# Tuning a minibinder against 30S ribosomal protein S23

The target is a largely helical protein annotated as 30S ribosomal protein S23.

Target sequence: MKTSFSGLEVWKEAFEFTIEVYRITGKFPKEEKYALTSQLKRSASSVPANIAEGRGRGGNKEFCRFLYIARGSLEESKSHLLLAKGLGYIDESDIIGLEERTERLGAMLNNLIVRLQKSV

Starting binder, 89 residues: MEKEFKYAHSIFVKVQDSAFAILNKVKDPDKRDKIIDLALQIDDNFYEIFLILQKFVNEDEVPEKDLKEIDSILDKMYELEDKIKEVAQ

Co-folded model of the target and the binder:
């Protein structure tokens, strides 16, 4: 089982997560387009964006800073997904795969942060 | 291709923030409806960029043809922002 992931692998996971979020928001009512839907799309797409930003700046310290920001965006996305489920916009079968993705992505981010800190 | 995604995302965020700021100032219901429709098209355009980039997630580079298509979609986002500003006037 793989327990060490490159920044590119973490970015790819975040990118796929974002696509699935965009798909699931199609189930949200129109009234949420500038509320929950917009907020969730924004926070989800920020995850791969911050990973890419950190990779592009060079240096492990700066990369870690952006990985922490990406982790914050991931937690925000989890909160929005839980709210969407609580409001009945999506059911358990809709969210279970996304929950698995968020847990895996969180673990990947943490692993990468720890590894970068050790190489400083 | 992270660079292409990051660049597109920065434009999307900038344009979306502009659209939201304008919508907060507009009270006329008909104008608000038009702005919402235009802003939804901005979201759709950003999703198109996702789908293009997804084709090349396991490749070394995004082909020049696809980069040009992404640039064209980004131009549409700016055009939509301009239309939003015109509606809001």
């Amino acid at each position: 089982m793989k327990t060490s992931f490159s920044g590119l692998e973490v970015w790819k996971e975040a990118f796929e997560f974002t696509i699935e979020v965009y798909r699931i928001t199609g189930k949200f009512p129109k009234e949420e387009k500038y509320a929950l839907t917009s907020q969730l799309k924004r926070s989800a797409s920020s995850v791969p964006a911050n990973i890419a930003e950190g990779r592009g700046r060079g240096g492990n310290k700066e990369f870690c800073r952006f990985l922490y920001i990406a982790r914050g965006s991931l937690e925000e996305s989890k909160s929005h997904l839980l709210l969407a489920k609580g409001l009945g916009y999506i059911d358990e079968s809709d969210i279970i795969g996304l929950e698995e993705r968020t847990e895996r992505l969180g673990a990947m981010l943490n692993n990468l942060i720890v590894r970068l800190q050790k190489s400083v | 291709m992270e660079k292409e995604f990051k660049y597109a995302h920065s434009i999307f965020v900038k344009v979306q923030d502009s659209a939201f700021a304008i919508l907060n100032k507009v009270k006329d219901p008909d104008k608000r409806d038009k702005i919402i429709d235009l802003a939804l098209q901005i979201d759709d355009n950003f999703y198109e960029i996702f789908l293009i980039l997804q084709k090349f997630v396991n490749e070394d580079e995004v082909p020049e043809k696809d980069l040009k298509e992404i640039d064209s979609i980004l131009d549409k986002m700016y055009e939509l922002e301009d239309k939003i500003k015109e509606v809001a006037q």

The site on the target includes a hydrophobic stretch (W11, F15, I19, Y22), a patch of small residues (S45, A49, A52), several positive side chains (K30, K33, K41, R42) and a loop tyrosine, Y34. The binder meets it mainly with two helices. Every structure and outcome here is computed rather than measured.

## I36E

The starting design is the current lead. Its I36, in helix 2, rests against target Y34. What does I36E do to predicted affinity?

Nothing meaningful, so the change is not kept. Glutamate still lies against Y34, perhaps using its carbon stem, while binder N58 loses a hydrogen bond to target K12.

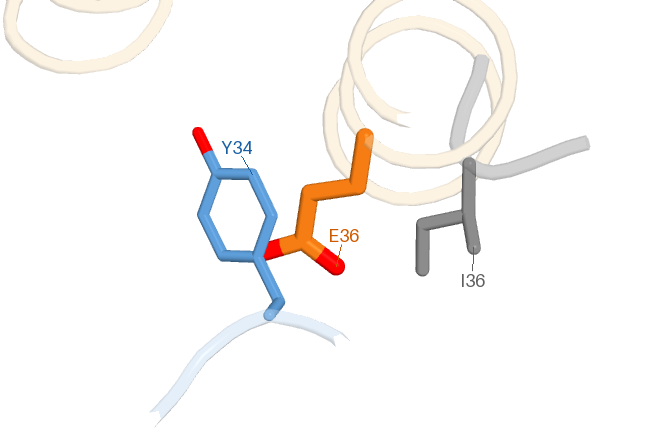
I36E beside target Y34, with the old side chain gray, the new one orange and the target blue. Dashes in these pictures mark polar contacts in a single prediction; a bond that most other predictions lack is treated as absent in the text.

## M1P and V57I

Both binder residues sit in loops. M1 touches target W11, while V57 contacts target K12 and shares a backbone hydrogen bond with it. What would you anticipate from M1P and V57I together?

Predicted binding improves, and this mutant becomes the current lead. P1 only grazes W11, while I57 gives up the hydrogen bond and spans target W11, K12 and F15. That wider hydrophobic contact may help, but neither change is tested alone here.

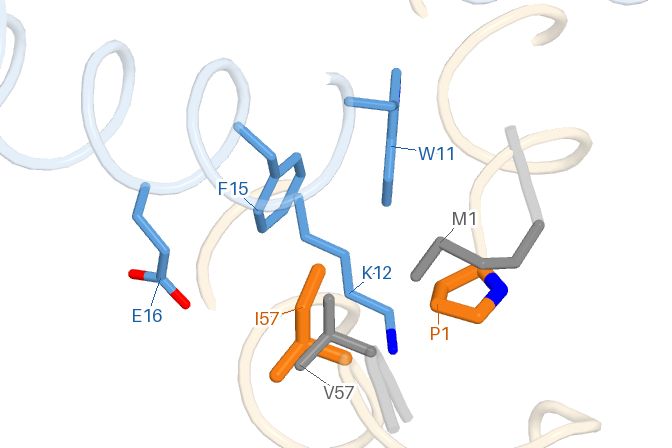
V57I and M1P with target W11, K12, F15 and E16.

## L23F

Binder L23, in helix 1, leans on target Y34. Gain, loss or no change from L23F?

A predicted gain, and it is carried forward. F23 still meets Y34, plausibly favored as one aromatic ring against another. Binder D33 gains a salt bridge to target K30 and binder I36 reaches target K30 and K33, although binder V13 and Q16 let go of target R42.

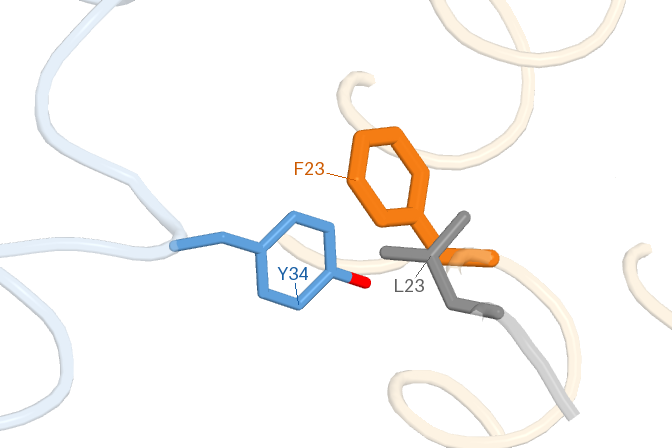
L23F next to target Y34.

## F5V

In helix 1, binder F5 nestles among target W11, F15, P48 and A49. Does F5V raise binding?

No, the prediction is weaker binding, so F5 stays. Valine keeps W11 and F15 but loses P48 and A49, and binder F50 parts from target Y22. Valine is probably too short to bridge this pocket.

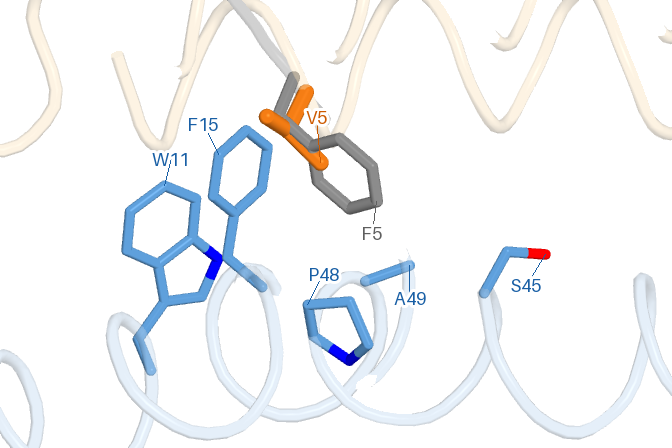
F5V among target W11, F15, S45, P48 and A49.

## K6L

Binder K6, in helix 1, touches target A52 and forms a salt bridge with target E53. With K6L, would the complex be more or less stable?

More stable, as modelled, and the change joins the current lead. Leucine gives up the salt bridge and lies over target A49 and A52. Holding a charge near these alanines may cost more than the bridge repays.

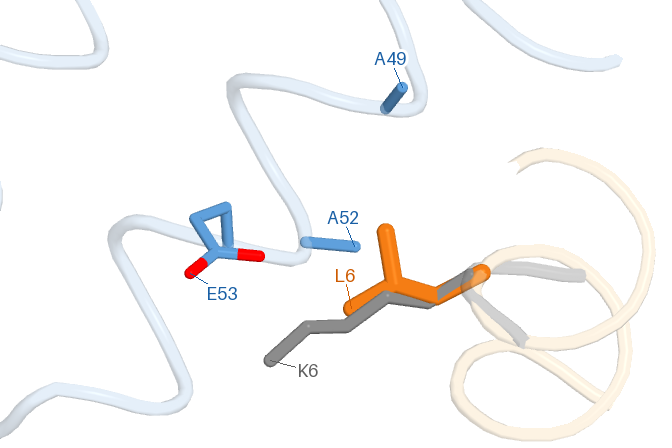
K6L with target A49, A52 and E53.

## E2M

Binder E2, at the start of helix 1, contacts target W11 and A52 and pairs its charge with target R55. Does E2M do anything to binding at all?

Not really; it is predicted to be neutral, and E2 remains. Methionine touches the same residues plus target L8, which may offset the lost salt bridge.

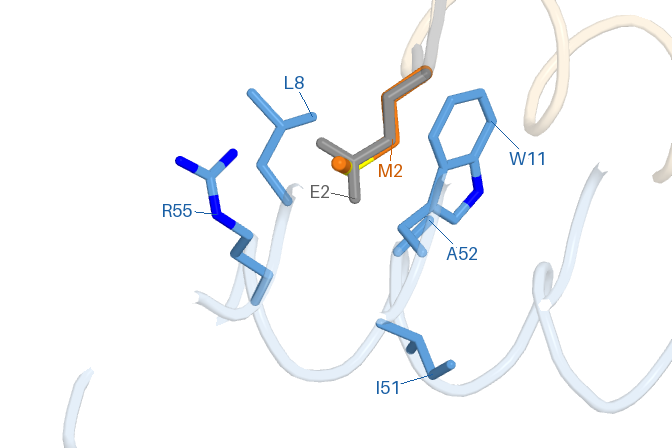
E2M with target L8, W11, I51, A52 and R55.

## L53F

Binder L53, in helix 2, sits against target F15. What does L53F do to affinity?

It lowers predicted affinity sharply and is dropped. F53 still touches F15, and binder E2 and F12 even gain contacts with target L8 and Y22, respectively. The contacts don't explain the loss, though the ring may be too bulky here.

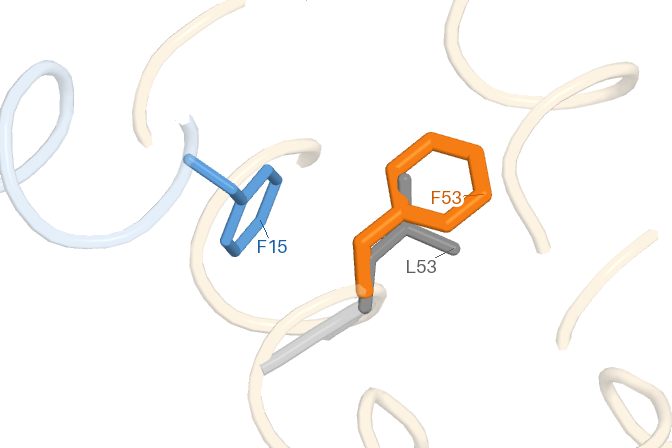
L53F beside target F15.

## A39G

Binder A39, in helix 2, only brushes target K33 and Y34. What outcome would you expect from A39G?

An improvement in computed binding, making this mutant the current lead. Glycine hardly touches them either, but binder A19 now meets Y34, binder I35 makes a backbone hydrogen bond to it, and binder V13 regains target R42. Glycine usually destabilizes helices, yet removing the methyl group may let Y34 settle closer.

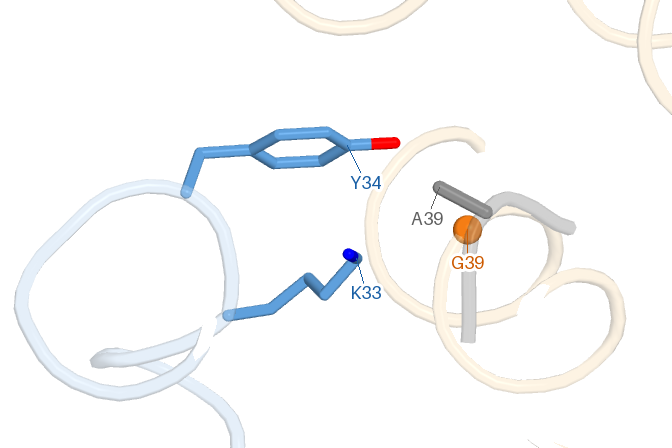
A39G near target K33 and Y34.

## F23L

Binder F23 rests on target Y34, and F23L restores the starting residue. Gain, loss or no change?

A large predicted loss, so F23 stays. Leucine still touches Y34, and binder Q16 gains a hydrogen bond to it, but binder I35 loses both its packing and its backbone bond there. The phenyl ring may help hold the tyrosine in position.

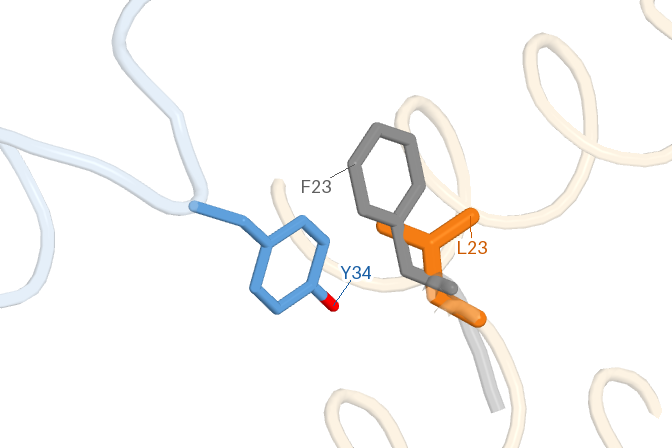
F23L beside target Y34.

## E2M with G39 in place

Binder E2 still touches target W11 and A52 and forms its salt bridge with R55. Does E2M raise binding in this setting?

It doesn't; predicted binding is flat, and the current lead stands. Methionine again trades the salt bridge for contact with target L8, apparently an even exchange.

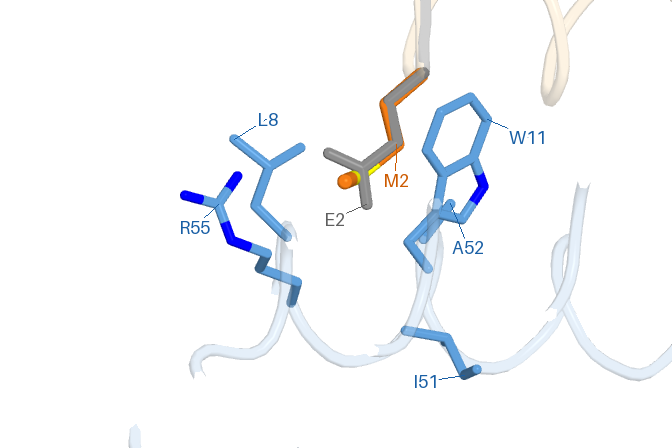
E2M among target L8, W11, I51, A52 and R55.

## P1M and F20K

The binder's terminal P1 now rests on target W11, and its F20, in helix 1, on target Y34. Would P1M with F20K make the complex more or less stable?

About equally stable in the prediction, and neither is kept. Both new residues hold the same partners, and binder I57 gains a backbone hydrogen bond to target K12. Lysine's long stem may substitute for the ring, though the two changes could also cancel.

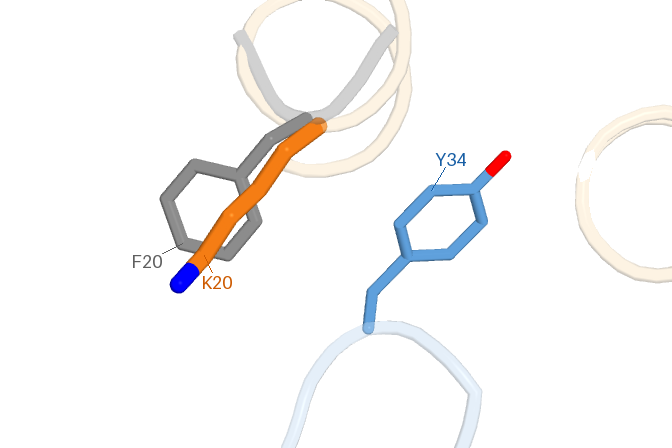
F20K next to target Y34.

## L53I

Binder L53 contacts target F15 from helix 2. Does L53I affect binding at all?

Not appreciably, by the prediction, so leucine remains. Isoleucine keeps F15, while binder E2 gains target L8 and binder Y47 loses target I19. Taken with L53F, this suggests room for an aliphatic side chain of about leucine's size.

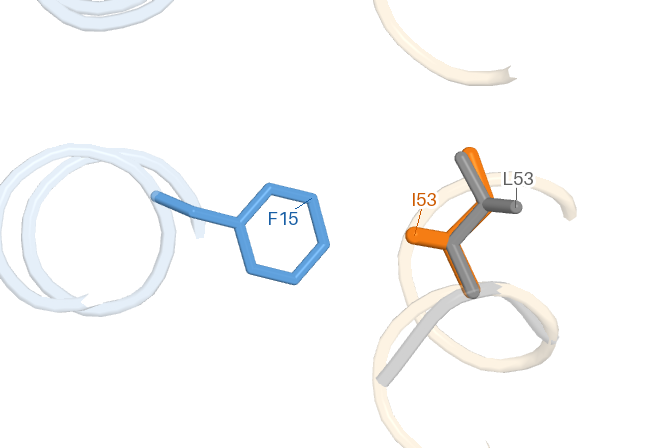
L53I beside target F15.

## L6S

Binder L6 covers target A49 and A52. What does L6S do to affinity?

Predicted affinity holds steady, and L6 is retained. Serine only skims A52, so the earlier benefit of K6L probably owes more to removing lysine than to adding hydrophobic contact.

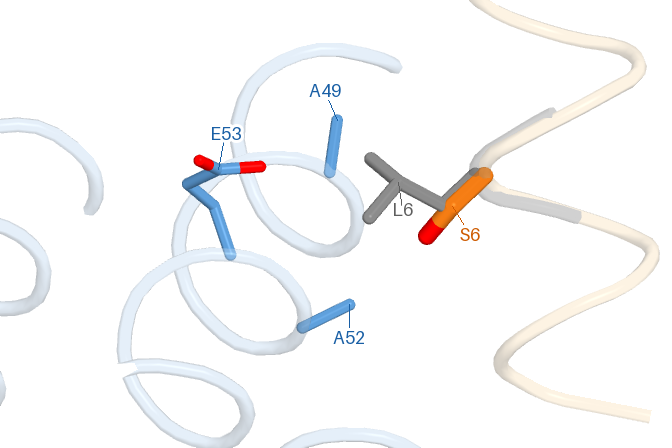
L6S with target A49, A52 and E53.

## D17E

Binder D17, in helix 1, forms a salt bridge with target R42. What would you anticipate from D17E?

Essentially no change in modelled binding, and D17 stays. The bridge survives, presumably because the flexible arginine accommodates either length of acid.

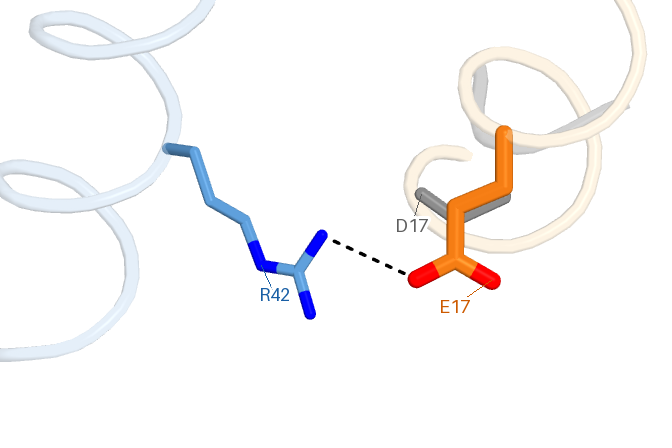
D17E facing target R42.

## F50L

Binder F50, in helix 2, lies across target F15, T18, I19 and Y22. Gain, loss or no change from F50L?

A computed gain, and this mutant becomes the current lead. Leucine keeps F15, I19 and Y22 but no longer reaches T18. The contacts alone don't account for the gain; a smaller side chain may fit with less crowding.

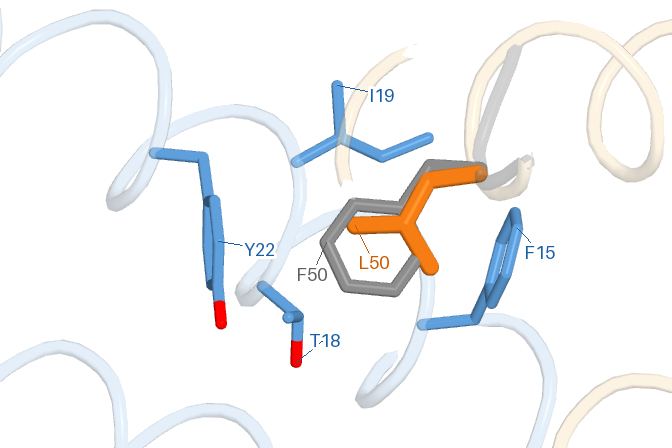
F50L among target F15, T18, I19 and Y22.

## D43E

Binder D43, in helix 2, forms salt bridges with target K33 and K41. Does D43E raise binding?

It lowers predicted binding instead, so D43 stays. Glutamate keeps both bridges and adds packing against K33, leaving no lost contact to blame. Its extra length may fit awkwardly between the lysines.

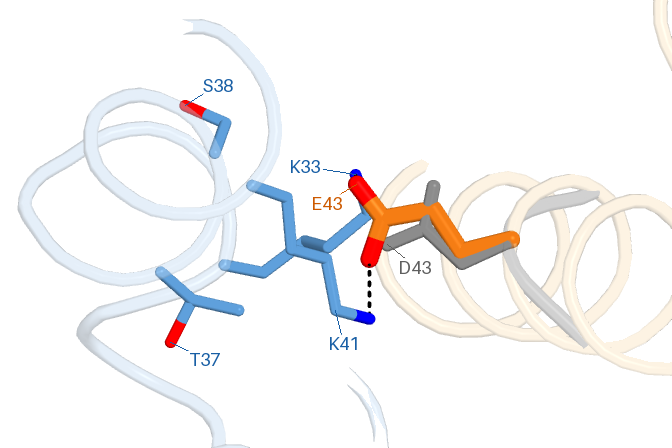
D43E with target K33, T37, S38 and K41.

## H9T and F20L

In helix 1, binder H9 hydrogen-bonds to target S45 and touches target A49, while binder F20 meets target Y34. Would H9T with F20L leave the complex more or less stable?

About equally stable, as computed, and the current lead is unchanged. T9 makes no lasting contact with the target, while L20 keeps Y34. The histidine's bond seems dispensable, unless F20L compensates for it.

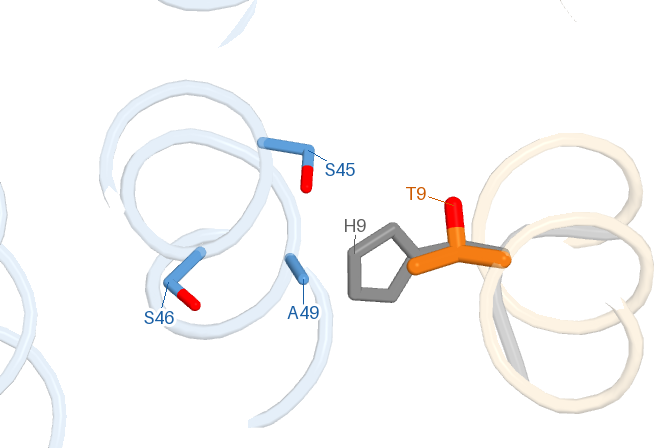
H9T near target S45, S46 and A49.

## F23L with L50 in place

Binder F23 still lies against target Y34. Does F23L do anything to binding here?

Yes, it weakens predicted binding and is not kept. Leucine touches Y34, but binder A19 and I35 lose their hold on it, including the backbone hydrogen bond. Again the ring seems to support its neighbors' contacts.

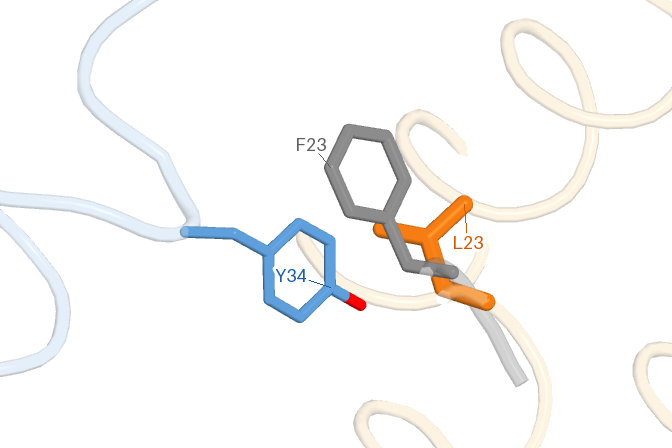
F23L next to target Y34.

## What this target wants from a binder

The best design carries M1P, K6L, L23F, A39G, F50L and V57I. It is predicted to bind far better than the start, with a confidently modelled interface.

Final sequence: PEKEFLYAHSIFVKVQDSAFAIFNKVKDPDKRDKIIDLGLQIDDNFYEILLILQKFINEDEVPEKDLKEIDSILDKMYELEDKIKEVAQ

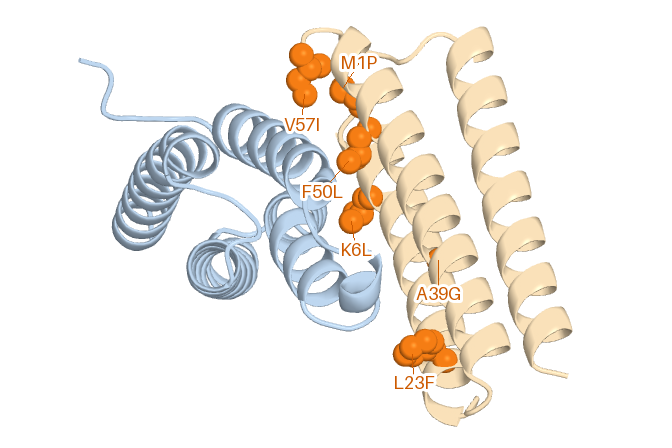
The whole final complex, with the target pale blue, the binder pale orange and side chains that differ from the start as orange spheres.

Along the target's hydrophobic stretch, the predictions favor side chains matched to the space: phenylalanine at binder position 5, leucine at 50, and leucine or isoleucine at 53. Binder I57 and P1 are favored as a pair. Around target Y34, they favor phenylalanine at binder position 23 and glycine at 39, while positions 20 and 36 appear more tolerant.

Acids on the binder meet the target's positive residues, with aspartate preferred at position 43 and either acid serving at 17. Facing the target's alanines, binder position 6 does well with an uncharged residue, leucine or serine.

The predictions argue against valine at binder position 5, lysine at 6, leucine at 23, glutamate at 43 and phenylalanine at 53. Several of these still touch the target, so judge a side chain by its fit and its effect on its neighbors as well as by its own contacts.